# Varying a nanobody against FabZ

Our target is FabZ, a 3-hydroxyacyl-[acyl-carrier-protein] dehydratase from Actinomycetes: MTAYGIDRIKNTIPHRGEMLLVDRVTQVTPGESLTALKAVSGNEPCYTPLGQDAAAADYAYPTSLVIESWAQSAVLLSVWENPNPDVLAGKVELAGAINEVAFGVRVHPGDVLEHRVRLVKSVDETAILAGETYAAGREVLRISSFVVALRDVSELLPAPDRALSKV

Our starting binder is this nanobody: EVQLVESGGGLVKPGGSLRLSCAASGFTIDNKANFWFRQAPGKEREFVSAIGFLDVIYYADSVKGRFTISRDNAKNSLYLQMNSLRAEDTAVYYCVTVLYEDDEFKVYWGQGTLVTVSS

The predicted pose of the binder on its target:
Amino acid sequence: MTAYGIDRIKNTIPHRGEMLLVDRVTQVTPGESLTALKAVSGNEPCYTPLGQDAAAADYAYPTSLVIESWAQSAVLLSVWENPNPDVLAGKVELAGAINEVAFGVRVHPGDVLEHRVRLVKSVDETAILAGETYAAGREVLRISSFVVALRDVSELLPAPDRALSKV
Amino acid sequence: EVQLVESGGGLVKPGGSLRLSCAASGFTIDNKANFWFRQAPGKEREFVSAIGFLDVIYYADSVKGRFTISRDNAKNSLYLQMNSLRAEDTAVYYCVTVLYEDDEFKVYWGQGTLVTVSS
Repeated sequence: MTAYGIDRIKNTIPHRGEMLLVDRVTQVTPGESLTALKAVSGNEPCYTPLGQDAAAADYAYPTSLVIESWAQSAVLLSVWENPNPDVLAGKVELAGAINEVAFGVRVHPGDVLEHRVRLVKSVDETAILAGETYAAGREVLRISSFVVALRDVSELLPAPDRALSKV
Repeated sequence: EVQLVESGGGLVKPGGSLRLSCAASGFTIDNKANFWFRQAPGKEREFVSAIGFLDVIYYADSVKGRFTISRDNAKNSLYLQMNSLRAEDTAVYYCVTVLYEDDEFKVYWGQGTLVTVSS
């Protein structure tokens, strides 16, 4: 079994603490595809506001967090061979677009999200990715395209064409 | 349509604190790459801090531990809390955002707000 744990994930992407939503990479073909897991716990921070009278349905894992967890898996694939684990390295993750999102079954504590990500196109340091998320073999999420770029912060400095491009 | 308006600059003594605000309009600030840059007199613009997609945060070494970037999606605003200010922090501070439009990333700058750290 060729799996990568949290130590490799932390050495690949800079997400930390409550914002790190990927636990394991179970398959990766660099430049092509990646499968990652996120275990959903009853202790997730999103459940903290729920009171003692909350019903089982109130514990559905927010779809926004499913998307975020999938997106982190997409970033993992895009930087797998050129890791960006340290914010001091000066590269910033720019998310361009997320398109054709479809939601499937609901997710609850005790479920394990299985994110499947495919690289559709890569030009320079811009990647277009697609994929799905499953829980127990049932589709939770489908995304037709996600655009991400890594840019050195120095690339954001003003240039003469900035004034011309917005008139 | 896209506008970034900084405020909160002013004169402060060394060791003091200021909080800069950047009100965004024409787009939603949530999950966008947002930055603070600064330009001291006679110097090039330099990176200060960023908050990017999924709230990943970046700081320049010169401000780490003293400055805190944050955003409030409900107010569509970006903030920079500056503590333990030094004379070398004197600069015009700019709010910057990057949007993906027409299949390319476009960079928008605010007009800037002046921070002066002086006895």

The site centers on a target strand that includes V92, L94, A95 and G96, with F146 and V147 nearby. The nanobody's CDR3 loop covers this strand, CDR2 reaches toward target H15 and E68, and the framework meets target V153, L156, L157 and P158. We number each chain sequentially, without an antibody scheme.

All structures and outcomes here are computed, and none has been confirmed by experiment. Each trial mutates the parent sequence, meaning the best design so far.

## Trial 1: F105Y

We begin by adding a hydroxyl to F105, a CDR3 residue lying against target L94, A95, G96 and A149. The mutation is predicted to weaken binding, so we leave it behind. No reliable pose emerges, but a polar tip may suit this nonpolar patch poorly.

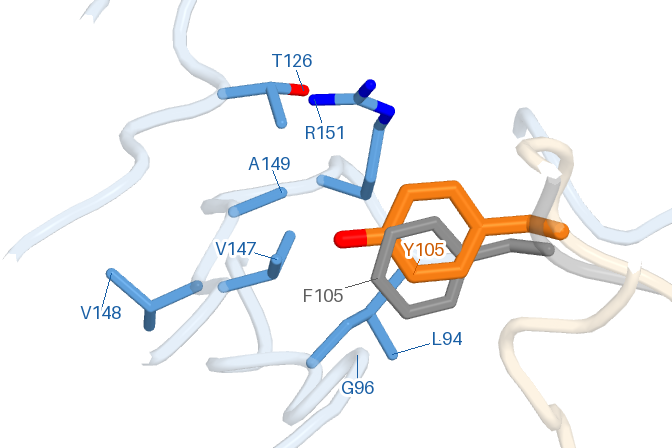
F105Y near target L94, G96, V147 and A149, with the old side chain gray, the new one orange and target residues blue. These views use one predicted model apiece and draw its polar contacts as dashes; some don't hold up in repeat predictions, and the text doesn't count them.

## Trial 2: Y58V

In CDR2, Y58 touches target V87, K91 and V92 and hydrogen-bonds to the K91 backbone. With valine, predicted binding is about the same, and the parent sequence stands. Valine makes no steady contact and the pose shifts, which suggests that the binder can do without the tyrosine's interactions.

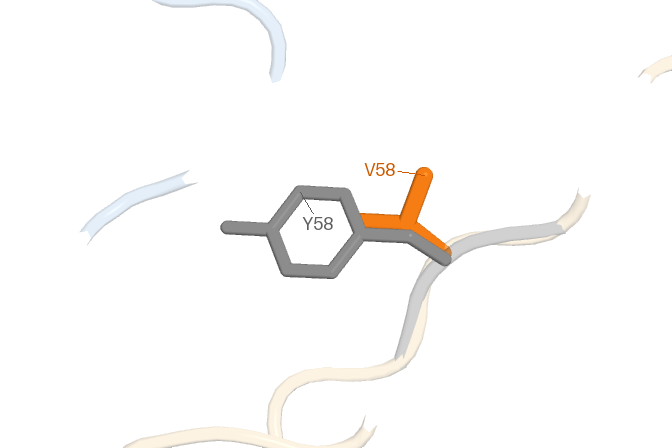
Y58V with the old binder laid onto the new pose and no target residue close enough to draw.

## Trial 3: F53R

Now arginine replaces F53, a CDR2 ring resting on target A95 and F146. This is expected to hurt, and phenylalanine stays. The variant cannot be placed with confidence, though a charge is plausibly costly against these hydrophobic residues.

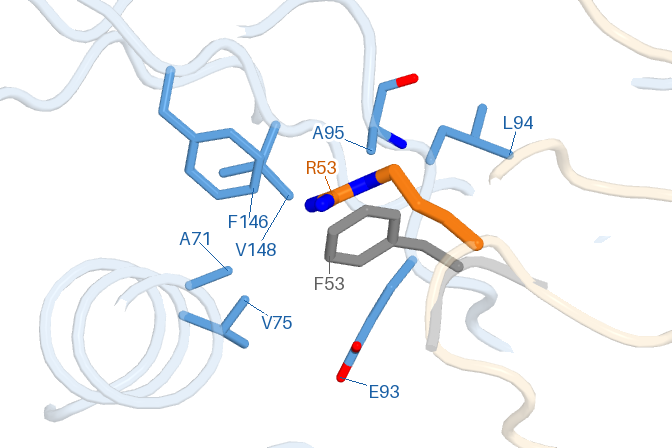
F53R laid onto the earlier design's pose, near target A71, A95 and F146.

## Trial 4: L54W

Next door, L54 touches target H15, E68 and Q72. Tryptophan here is predicted to stabilize the complex, and L54W enters the parent sequence. The new ring meets target E68, A71 and F146, while binder F105 picks up target V147. Its greater reach probably lets it fit better along the target helix.

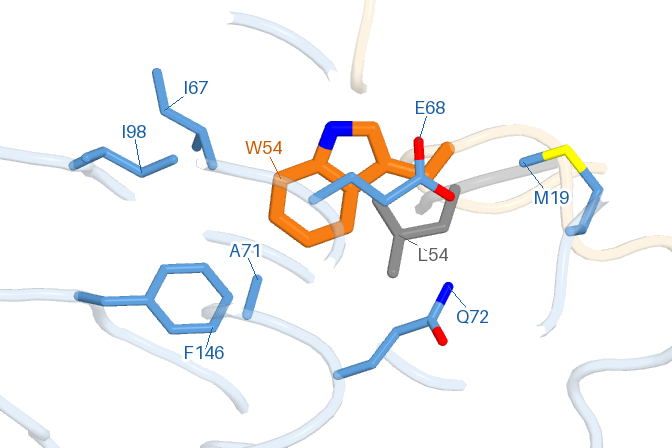
L54W among target E68, A71, Q72 and F146.

## Trial 5: F53V and F105M

Here we remove two rings: F53, on target A95 and F146, and F105, on target L94, A95, G96, V147 and A149. The pair is predicted to weaken binding sharply, and we keep neither. There is no dependable pose to inspect. Lost aromatic packing is a likely cause, but this trial alone cannot divide the blame.

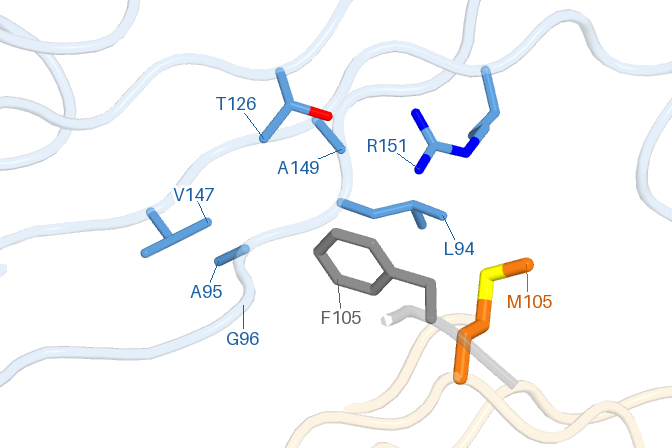
The F105M mutation of this pair, near target L94, A95, V147 and A149.

## Trial 6: F105M

What if methionine replaces F105 on that strand patch while F53 stays? The complex is again predicted to be greatly destabilized, so the parent sequence holds. The new contacts are uncertain, but F105M is enough for a large loss, perhaps because a flexible chain cannot reproduce a flat ring's fit.

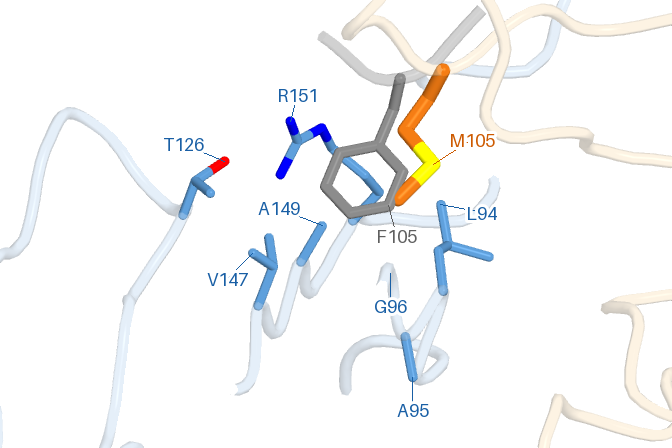
F105M beside target L94, G96, V147 and A149.

## Trial 7: A33L

Over in CDR1, A33 just grazes target E93 and L94. Enlarging it to leucine is expected to hurt, and we retain alanine. Without a trustworthy pose, we can only suggest that leucine's branched bulk fits badly beside the strand.

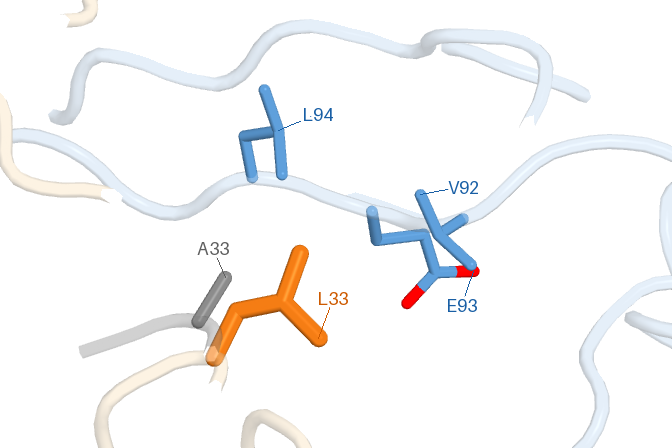
A33L next to target V92, E93 and L94.

## Trial 8: F105L

We return to F105, over target L94 to G96, V147 and A149, this time with leucine. Binding is predicted to weaken, and the mutation is dropped. The pose is unresolved, but hydrophobicity alone seems insufficient here.

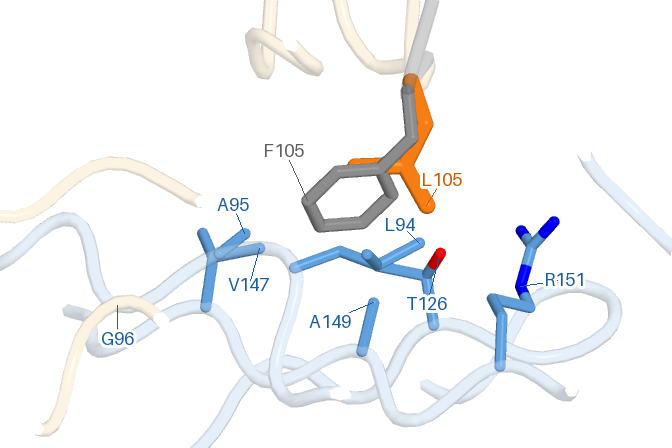
F105L with target L94, A95, V147 and A149.

## Trial 9: F53Y and F105P

F53, against target A95 and F146, gains a hydroxyl, while F105, on the patch around target L94 and V147, becomes proline. Together they are expected to hurt badly, and neither carries forward. No convincing pose results. Proline removes the aromatic ring and constrains the backbone, which could account for the loss, but the effect of F53Y remains unknown.

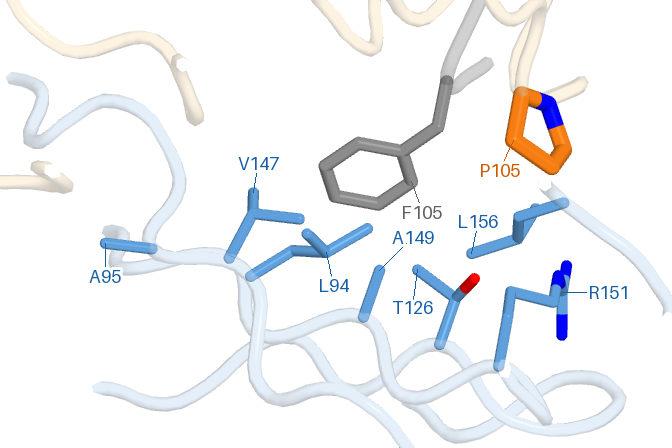
The F105P mutation of this pair, near target L94, A95, V147 and L156.

## Trial 10: F105D

Aspartate now takes the place of F105 over target L94, A95, G96, V147 and A149. It is predicted to destabilize the complex severely, so F105 remains. We lack a reliable structure, but a short, charged side chain would probably lose packing and be costly to bury.

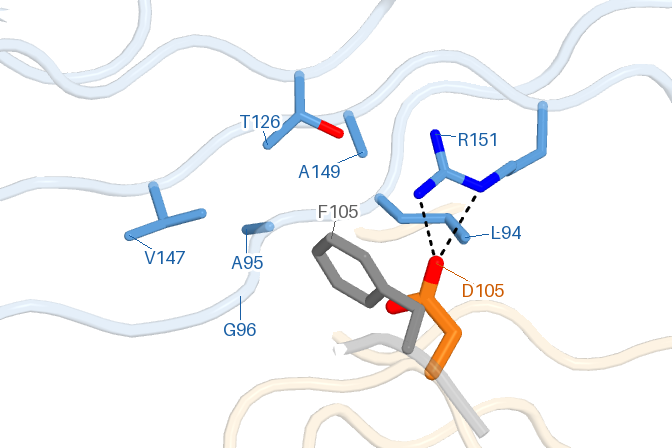
F105D near target L94, G96, V147, A149 and R151.

## Trial 11: G52L

G52 in CDR2 has no consistent contact with the target. Giving it a leucine side chain is expected neither to help nor to hurt, and the parent sequence is unchanged. Leucine brushes target V92 and E93, and binder F37 gains target V153. Apparently there is room here, but these contacts add little.

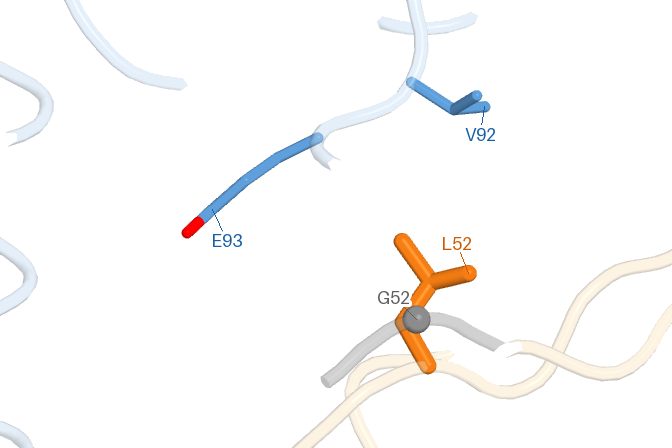
G52L beside target V92 and E93.

## Trial 12: V107S

In CDR3, V107 leans on target L156. A swap to serine leaves predicted binding essentially level, and we stay with valine. Serine only skims L156, so that side-chain contact seems to contribute little.

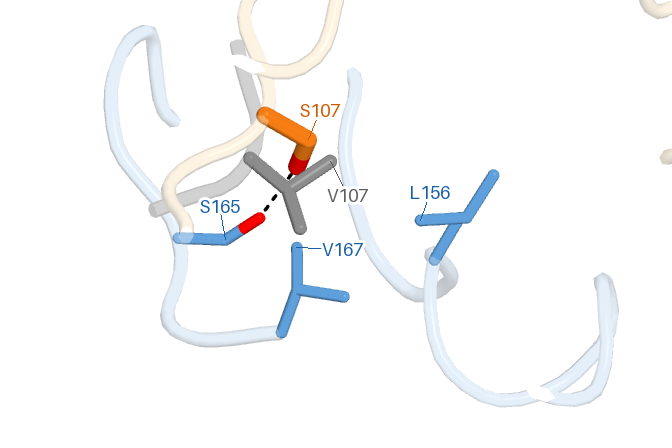
V107S with target L156, S165 and V167.

## Trial 13: A33Q and G52L

Now A33, lightly touching target E93 and L94, becomes glutamine, and G52, with no steady partner, becomes leucine. The combination is predicted to strengthen binding, and both join the parent sequence.

Q33 lies against target L94 and A95 and hydrogen-bonds to the A95 backbone, while L52 settles on target V92. Elsewhere, binder F37 meets target V153, binder K106 meets target L164, and binder F105 forms a backbone-to-backbone hydrogen bond with target V167.

Glutamine's amide offers a bond that leucine at 33 cannot, which may explain the contrast with A33L. Since G52L alone makes no clear difference, A33Q appears to matter, though it may need L52 alongside it.

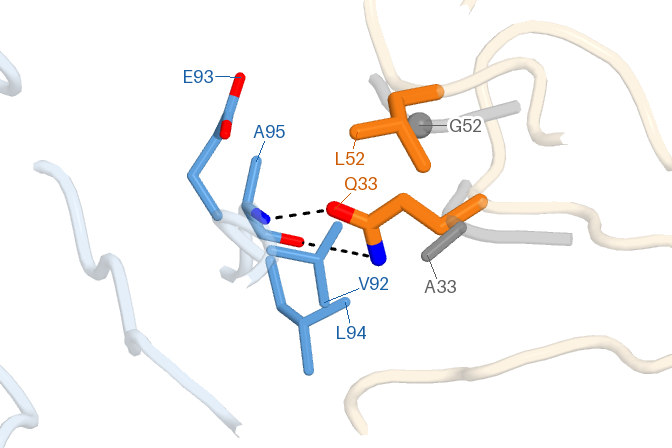
A33Q and G52L along target V92, E93, L94 and A95.

## Trial 14: F53W and K106Y

At this point F53 touches target A95, and K106 in CDR3 touches target L164. Changing them to tryptophan and tyrosine is expected to help, and we carry both forward. W53 spans target A95, I98 and F146, while Y106 rests on target L164 and K166. A broader ring may fill the hydrophobic patch better, and removing a positive charge near K166 may also contribute. We cannot separate the two effects.

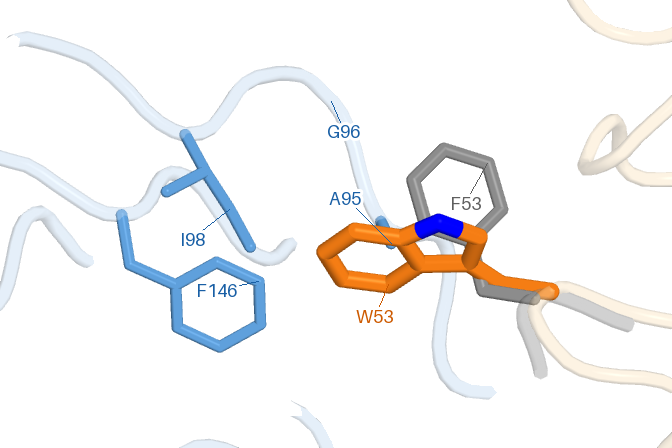
F53W among target A95, G96, I98 and F146.

## Trial 15: W54R

W54 now sits against target I67, E68 and A71, and arginine replaces it. The mutation is predicted to stabilize the complex, giving us a new parent sequence. R54 contacts target S64 and E68 and hydrogen-bonds to the S64 backbone. Binder W53 also gains target A71, and binder W109 gains target L156.

Reach may be what tryptophan and arginine both offer over leucine, with arginine adding a polar tip suited to this helix. The acidic E68 may favor it too, although no salt bridge is modelled.

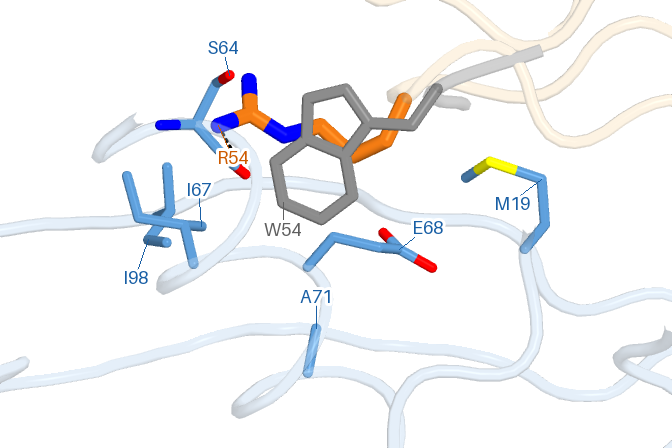
W54R beside target S64, I67, E68 and A71.

## Trial 16: E104Y

E104 in CDR3 lies against target K166 and forms a salt bridge with it. Tyrosine makes no appreciable difference to predicted binding, so glutamate stays. The ring still touches K166. Either that packing offsets the lost bridge, or the bridge contributes little.

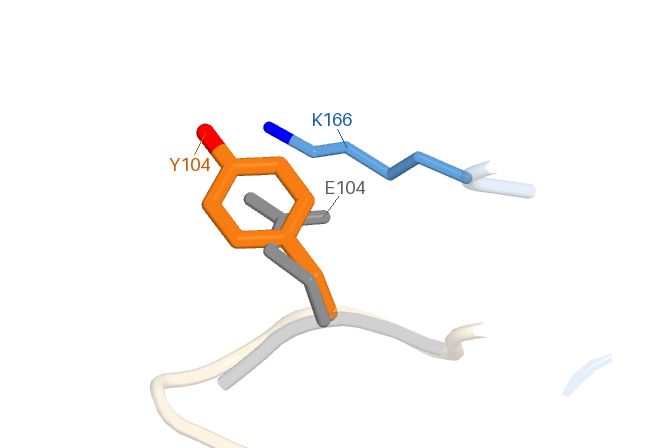
E104Y next to target K166.

## The combined design: A33Q, G52L, F53W, L54R and K106Y

Our best design is predicted to bind far more strongly than the start, with moderate confidence in its modelled interface. Here is its sequence: EVQLVESGGGLVKPGGSLRLSCAASGFTIDNKQNFWFRQAPGKEREFVSAILWRDVIYYADSVKGRFTISRDNAKNSLYLQMNSLRAEDTAVYYCVTVLYEDDEFYVYWGQGTLVTVSS

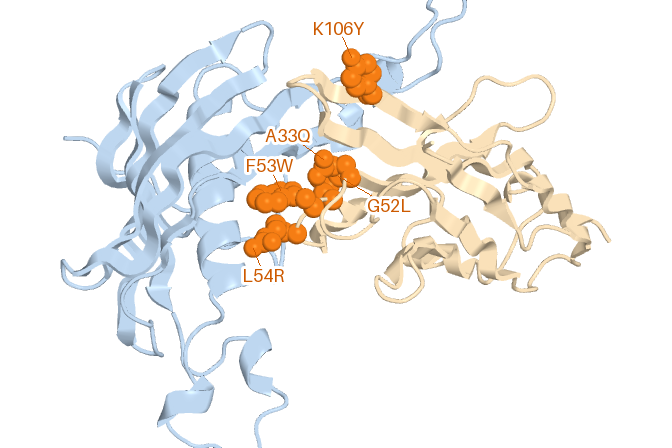
The whole final complex, with the target pale blue, the binder pale orange and side chains that differ from the start as orange spheres.

So what does this target want? The predictions favor phenylalanine at binder position 105, over target L94 to G96, and a large aromatic at 53, against target A95, I98 and F146, although tryptophan there is tested only together with Y106. They also favor long side chains that hydrogen-bond to the target backbone: arginine at 54, and glutamine at 33 paired with leucine at 52.

Binder F35, F37, F47 and W109 cover the hydrophobic surface around target V153 to P158, but no trial tests them. Binder positions 58, 104 and 107 each tolerate the one substitution tried.

The predictions argue against arginine at 53, leucine on its own at 33 and, above all, replacing F105, where even the closely related tyrosine is expected to hurt.